The surface that this nanobody covered on the PqqA binding protein of Methylococcus capsulatus was made of an exposed strand, a short loop and several neighbouring helices. The strand and loop offered backbone groups for hydrogen bonding, while the helices presented nonpolar and aromatic side chains among charged ones. Every structure and binding effect described here was computed, and however reasonable it may look, none was measured.

Target sequence: MSLQPDTLLELSPLLRMQWEEAQQRYVILYPEGMIELNETAAAILELCDGQHNLTSIVDKLERKYDASGIEPDVREMLESALNNGWIREIIAY

Starting nanobody: QLQLVESGGGLVQAGGSMRLSCAASRNIILNPVGWHRQAPGKQRELVAKILLGVTDYADSVKGRFTISRDNTKNTVYLQMNSLKVEDTAVYYCAADEEFYAELYWGQGTQVTVSS

Modelled complex:
């Protein structure tokens, strides 16, 4: 199932994204451990706040990093995050 | 597993130029890539970093070194101009992949600047 470009995304409520002052980076806390996020992952997951979709995330990243043509790569990362259960789609009924 | 391979090092006269390459075995287009260097007896230091269109440089190389990326390849370059003897070091590229902060390192390429 491929991610639709206008579906809103949010971090799973079972996870917590936390700033780690000593490391100066975000981490994901989950029941069985912790993952230190690289810069790109943090930027993408920070935007998964229920107010952004694939299209708007791509737009914000392209502006922030002076880039273009990154939709396929951002899509792949978001689909991977969905498959890991880190983020979820907000589905309208 | 991500593998990084540096190339392009060698001997160069002070004032000269050299271009290093870092080829990645997986897609790291969205991930930060850094060039680091380690001179004998010194700690490894970040020299240049690129994330998409955004670059950053150590003060010691600013204006002389340029990091760039080929968007169609998983390859990052370091153009080094106006080389000085103090630029002599082993140069390493480093990157993470996917979401994880764990860095992967190449084996390094020696750059020797003779006076």
């Amino acid at each position: 199932m491929s991610l639709q470009p206008d579906t809103l995304l949010e971090l799973s409520p079972l996870l917590r994204m936390q700033w780690e002052e000593a490391q100066q980076r975000y981490v994901i806390l989950y029941p069985e451990g912790m993952i230190e996020l690289n810069e790109t992952a943090a930027a993408i997951l920070e935007l998964c706040d229920g107010q952004h979709n694939l299209t708007s995330i791509v737009d914000k990243l392209e502006r922030k990093y002076d880039a273009s043509g990154i939709e396929p790569d951002v899509r792949e990362m978001l689909e991977s995050a969905l498959n890991n259960g880190w983020i979820r789609e907000i589905i309208a009924y | 597993q991500l593998q990084l391979v540096e190339s392009g090092g060698g001997l160069v006269q002070a004032g000269g130029s050299m271009r290093l390459s870092c080829a990645a075995s997986r897609n790291i287009i969205l991930n930060p890539v850094g060039w680091h260097r380690q001179a004998p007896g010194k700690q490894r230091e970040l020299v240049a970093k690129i994330l998409l269109g955004v670059t950053d440089y150590a003060d010691s190389v600013k204006g002389r070194f340029t990091i760039s990326r080929d968007n169609t390849k998983n390859t990052v370059y370091l153009q080094m101009n106006s080389l000085k003897v103090e630029d002599t070091a082993v140069y390493y590229c480093a990157a993470d992949e996917e979401f994880y902060a764990e860095l992967y390192w190449g084996q390094g390429t020696q750059v020797t600047v003779s006076s």

Residues were numbered sequentially along each chain, without an antibody numbering scheme. All three of the nanobody's binding loops took part: CDR1 lay against the target's Asp73 and Met77, CDR2 surrounded its Tyr65, and CDR3 ran along its Ile35 to Asn38. Each design was made from the best sequence so far, called the template.

The first design combined L52F and V54I in CDR2 with E97F in CDR3. Leu52 had rested on the target's Tyr65, Ala67 and Ile70, Val54 on its Tyr65, and Glu97 had only grazed its Asn38. The design scored below the template. The new side chains kept the same partners, but the backbone hydrogen bond between binder Gly53 and target Tyr65 disappeared, suggesting that the added bulk had displaced CDR2.

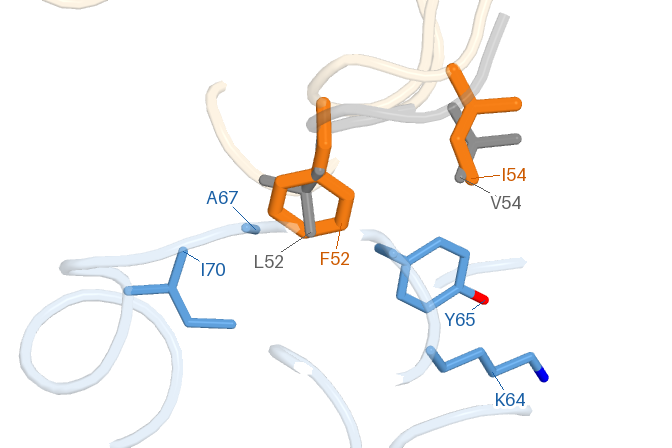
L52F and V54I beside Tyr65, Ala67 and Ile70, with old side chains gray, new ones orange and target residues blue. In every panel, a dashed line is a polar contact in that particular model; the description keeps to bonds found in a majority of the models.

Next, E97M alone replaced the glutamate at the fringe of the target's Asn38. Computed binding went up slightly, and this became the template. Met97 formed a backbone hydrogen bond to Asn38, and binder Asp96 gained a salt bridge with target Arg25, although two other CDR3 bonds to Asn38 were lost. Removing a charge from an acidic stretch may have let the loop settle differently.

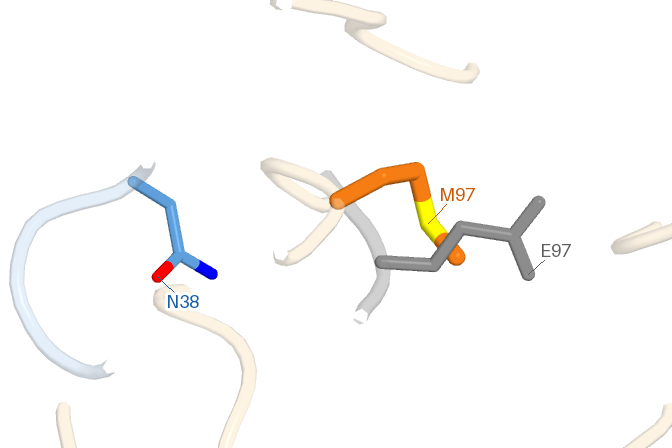
E97M beside the target's Asn38.

I29Y, L51N and M97H altered all three loops. Ile29 had touched the target's Asp73, Leu51 its Glu39 and Tyr65, and the Met97 backbone its Asn38. The modelled interaction got weaker. Tyr29 additionally reached target Ile70, Asn51 hydrogen-bonded to target Thr40, and His97 kept the backbone bond. However, the binder's Leu30 and Leu52 both lost nonpolar contacts, which the gains apparently did not repay.

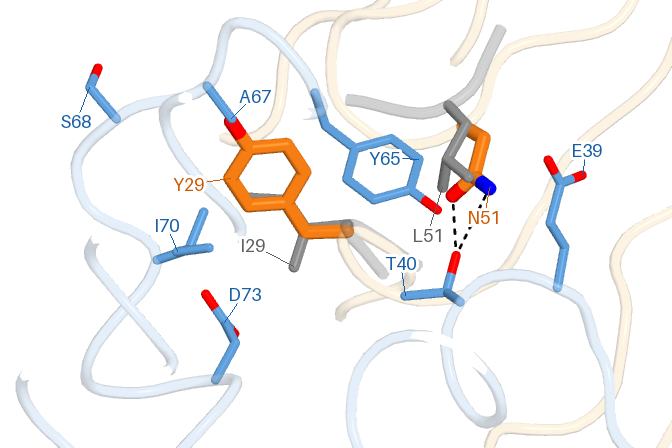
L51N and I29Y near the target's Thr40, Tyr65, Ile70 and Asp73.

N31L, P32A and M97N all concerned the target's Asn38, which Asn31 had brushed, Pro32 had leaned on and Met97 had bonded through its backbone. Together they were expected to reduce affinity. Asn97 retained the bond, but neither Leu31 nor Ala32 held a lasting contact, and binder Asp96 lost its salt bridge. No single mutation could be assigned the loss.

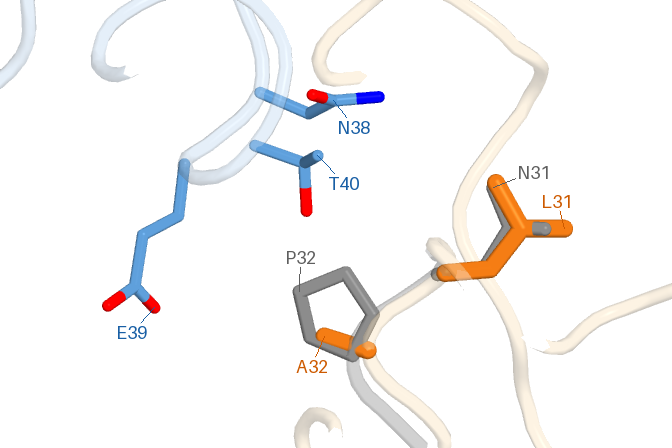
P32A and N31L near the target's Asn38, Glu39 and Thr40.

M97D and E98D placed two aspartates in CDR3. Both old residues had made backbone bonds to the target's Asn38, and Glu98 had also lain against its Met77. Computed binding went down. The aspartates still bonded to Asn38, but Asp98 did not reach Met77, and binder Asp96 parted from target Arg25. Aspartate holds its charge close to the backbone, so three in a row may have strained the loop.

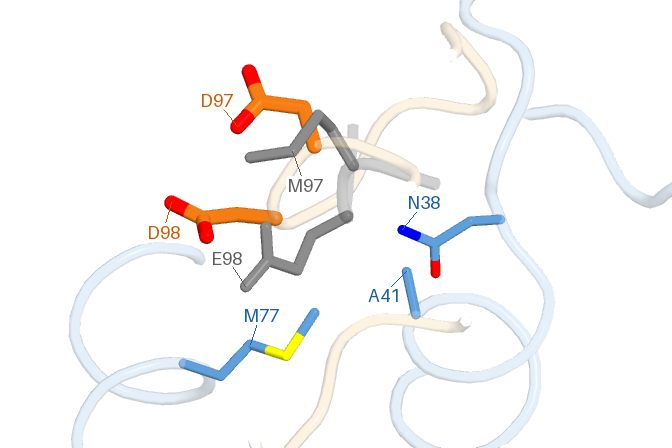
E98D and M97D near the target's Asn38, Ala41 and Met77.

The following design paired N31S with F99I. Asn31 had hardly met the target's Asn38, whereas Phe99 had nestled among its Leu37, Ala41, Met77 and Trp86. The pair scored below the template. Ser31 remained marginal, and Ile99 kept only Trp86 of those partners. A smaller, branched side chain probably could not span the patch that the ring had covered, though F99I was not tried alone.

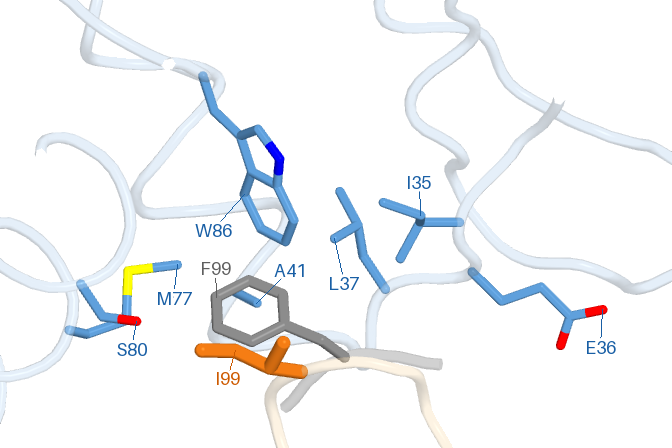
F99I among the target's Leu37, Ala41, Met77 and Trp86.

L52F then returned alongside G53S. Leu52 had contacted the target's Tyr65, Ala67 and Ile70, and Gly53 had been linked to Tyr65 backbone to backbone. The modelled interaction got slightly stronger, and both mutations joined Met97 in the template. Phe52 lay against the target's Thr40, Tyr65 and Ala67, while Ser53 hydrogen-bonded to the Tyr65 backbone. Serine may have preserved an anchor that was lost when Phe52 first appeared. The loss of the salt bridge between binder Lys49 and target Glu39 perhaps limited the gain.

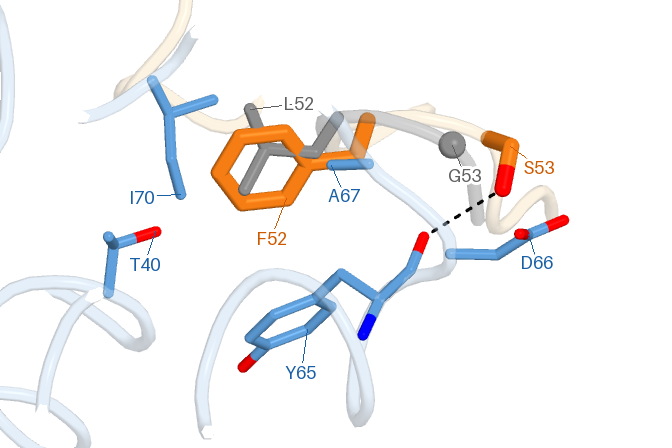
L52F and G53S near the target's Thr40, Tyr65, Asp66 and Ala67.

V54I on its own lengthened a valine that now only skimmed the target's Tyr65. Computed binding was essentially unchanged, and the template was kept. Ile54 did settle against the tyrosine, but the contact afforded by one extra carbon seemed to be worth little here.

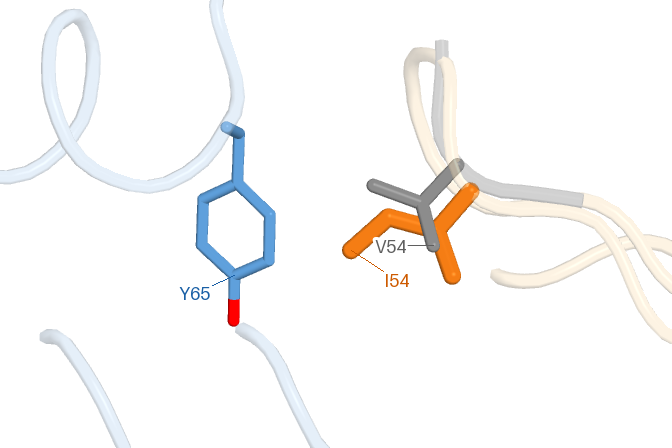
V54I beside the target's Tyr65.

M97F and E98D replaced two residues whose backbones had bonded to the target's Asn38. This combination was expected to reduce affinity. Asp98 kept a backbone bond, but Phe97 made only glancing contact, and the binder's Leu30 and Pro32 lost their links to Asn38. A looser hold on that target loop may have outweighed the return of Leu30 to the target's Val74 and Met77.

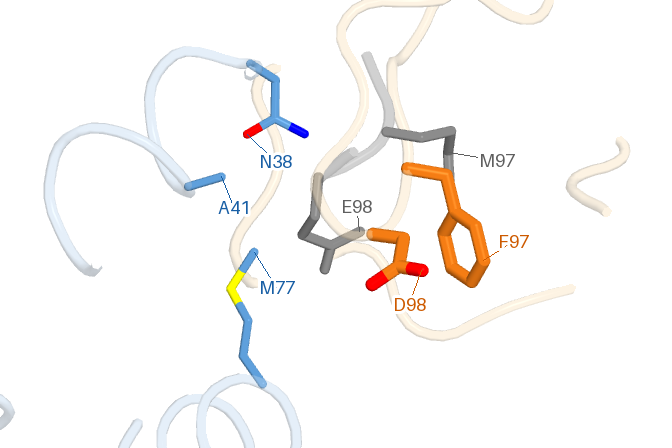
E98D and M97F near the target's Asn38, Ala41 and Met77.

Another design made V54I, M97F and E98D together, changing the light contact with target Tyr65 as well as the same two partners of target Asn38. It scored below the template. Ile54 pressed on Tyr65 and binder Phe52 reached target Ile70, but the losses around Asn38 recurred. Closer CDR2 packing apparently could not offset the CDR3 pair.

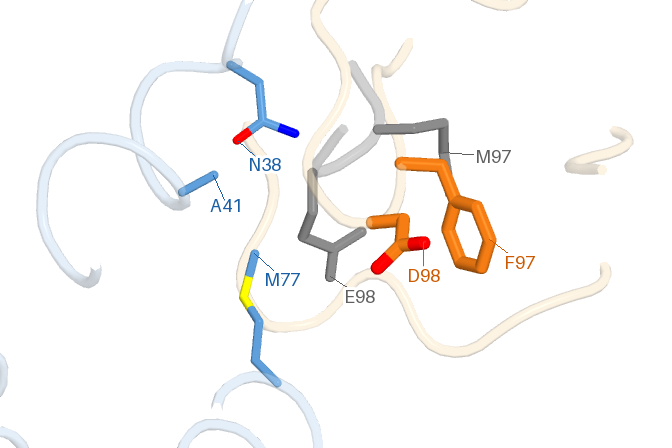
The E98D and M97F side chains with the target's Asn38, Ala41 and Met77.

F52A cut back to a methyl group the ring that had covered the target's Thr40, Tyr65 and Ala67. Computed binding went down sharply. The nanobody could no longer be placed reliably on the target, so no new contacts could be described. Because this mutation came alone, it argued that CDR2 depended on a large nonpolar side chain here.

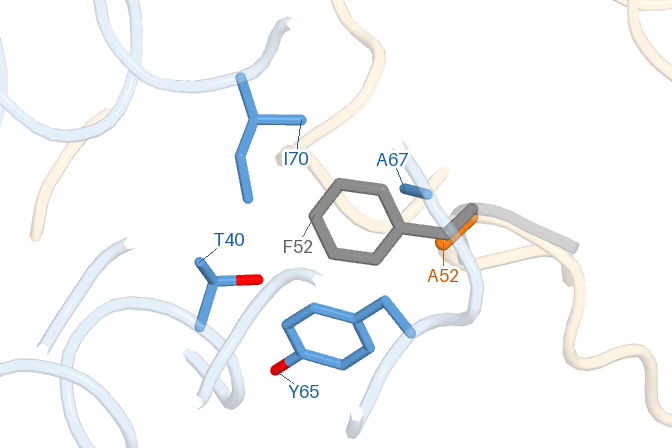
F52A with the target's Thr40, Tyr65, Ala67 and Ile70.

N31A removed the amide from a CDR1 residue that had scarcely touched the target's Asn38. The modelled interaction weakened. Ala31 was equally peripheral, so its own contacts did not explain the result. Elsewhere, binder Met97 lost its bond to Asn38, and Phe99 and Tyr100 left the target's Ile35, hinting that Asn31 helped shape the binder's loops.

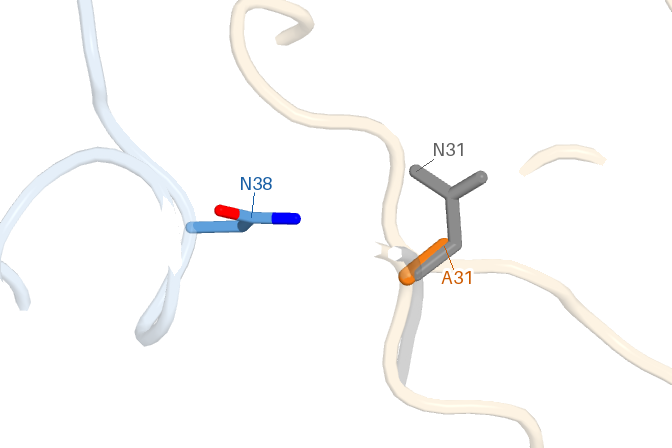
N31A beside the target's Asn38.

V54I, E98D and E102D were all chemically conservative. Val54 had grazed the target's Tyr65, Glu98 had shared a backbone bond with its Asn38, and Glu102 had lacked a stable partner. The design scored far below the template. Ile54 met Tyr65, Asp98 added a hydrogen bond to Asn38, and Asp102 stayed unengaged, while the binder's Leu30, Leu51 and Phe52 each gave up some contact. These shifts hardly accounted for so large a drop, though the neutrality of V54I alone cast suspicion on the aspartates.

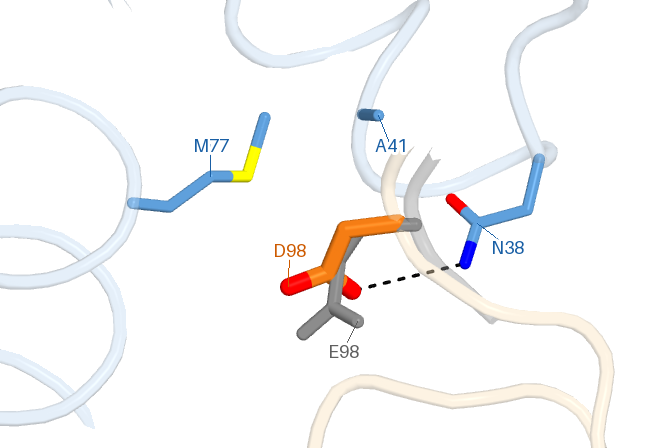
E98D near the target's Asn38, Ala41 and Met77.

P32A, V54I and M97F came next. Pro32 had rested on the target's Asn38, Met97 had bonded to it, and Val54 had been at the edge of its Tyr65. The combination was expected to enhance affinity and became the template. Ala32 and Phe97 largely let go of Asn38, but Ile54 engaged Tyr65, binder Leu30 regained target Val74 and Met77, and binder Phe52 added target Ile70. Fuller nonpolar packing was a plausible cause, although similar gains had accompanied a loss when V54I and M97F came with E98D instead of P32A. The benefit could be credited only to the combination.

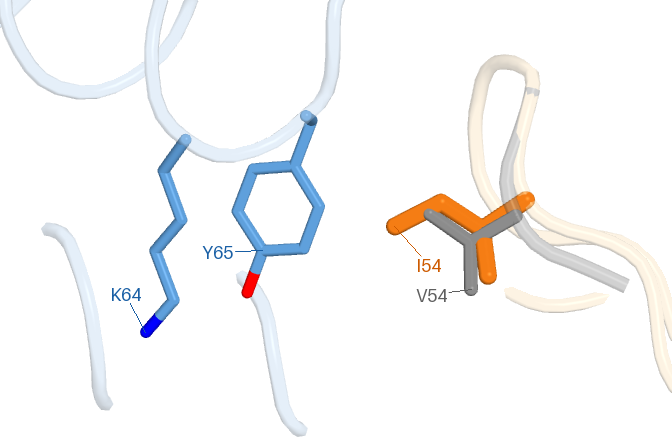
V54I beside the target's Lys64 and Tyr65.

A101V enlarged a CDR3 alanine that had touched the target's Arg25 and Glu36 and shared a backbone bond with the latter. It scored about level with the template and was not adopted. Val101 kept both neighbours but not the bond. A new salt bridge between binder Arg26 and target Glu76 came with reduced CDR2 packing, so gains and losses may have cancelled.

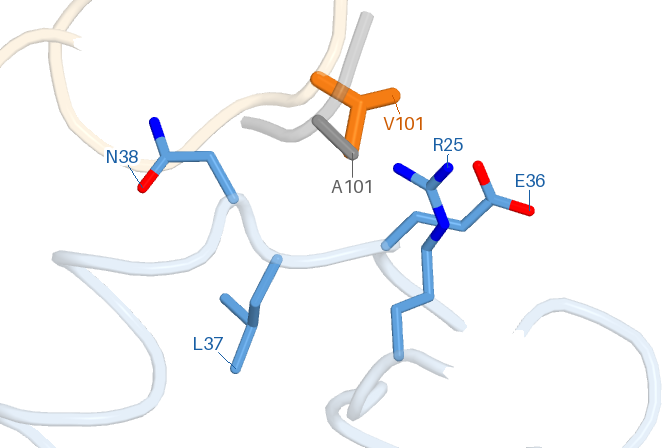
A101V near the target's Arg25, Glu36, Leu37 and Asn38.

The best design overall carried P32A, L52F, G53S, V54I and E97F. It scored far above the starting nanobody, and its interface was predicted with confidence. Only P32A and G53S separated it from the first design, which had scored below the start, showing how much a mutation's effect depended on its surroundings.

Final nanobody: QLQLVESGGGLVQAGGSMRLSCAASRNIILNAVGWHRQAPGKQRELVAKILFSITDYADSVKGRFTISRDNTKNTVYLQMNSLKVEDTAVYYCAADFEFYAELYWGQGTQVTVSS

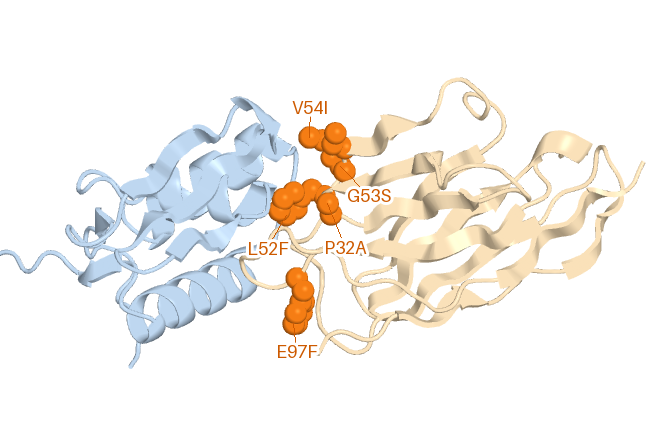
The final complex, with the target pale blue, the binder pale orange and side chains that differ from the start as orange spheres.

The predictions favored a binder that covered the target's helices with nonpolar side chains while hydrogen-bonding along its strand and loop. In CDR2, that meant a bulky residue such as Phe52, with Leu51 and Ile54 around target Tyr65 and a small polar Ser53 bonded to the nearby target backbone. In CDR1, it meant Leu30 against target Val74 and Met77, with Asn31 retained. In CDR3, aromatic Phe99 and Tyr100 met target Trp86, while backbone bonds from residues 98 to 101 held target Asn38 and Glu36. Position 97 accepted methionine or, in a suitable context, phenylalanine. The clearest thing to avoid was truncating residue 52. Designs that shrank Phe99, made Leu51 polar or shortened Glu98 to aspartate also lost predicted affinity, though each of those mutations came only in company with others.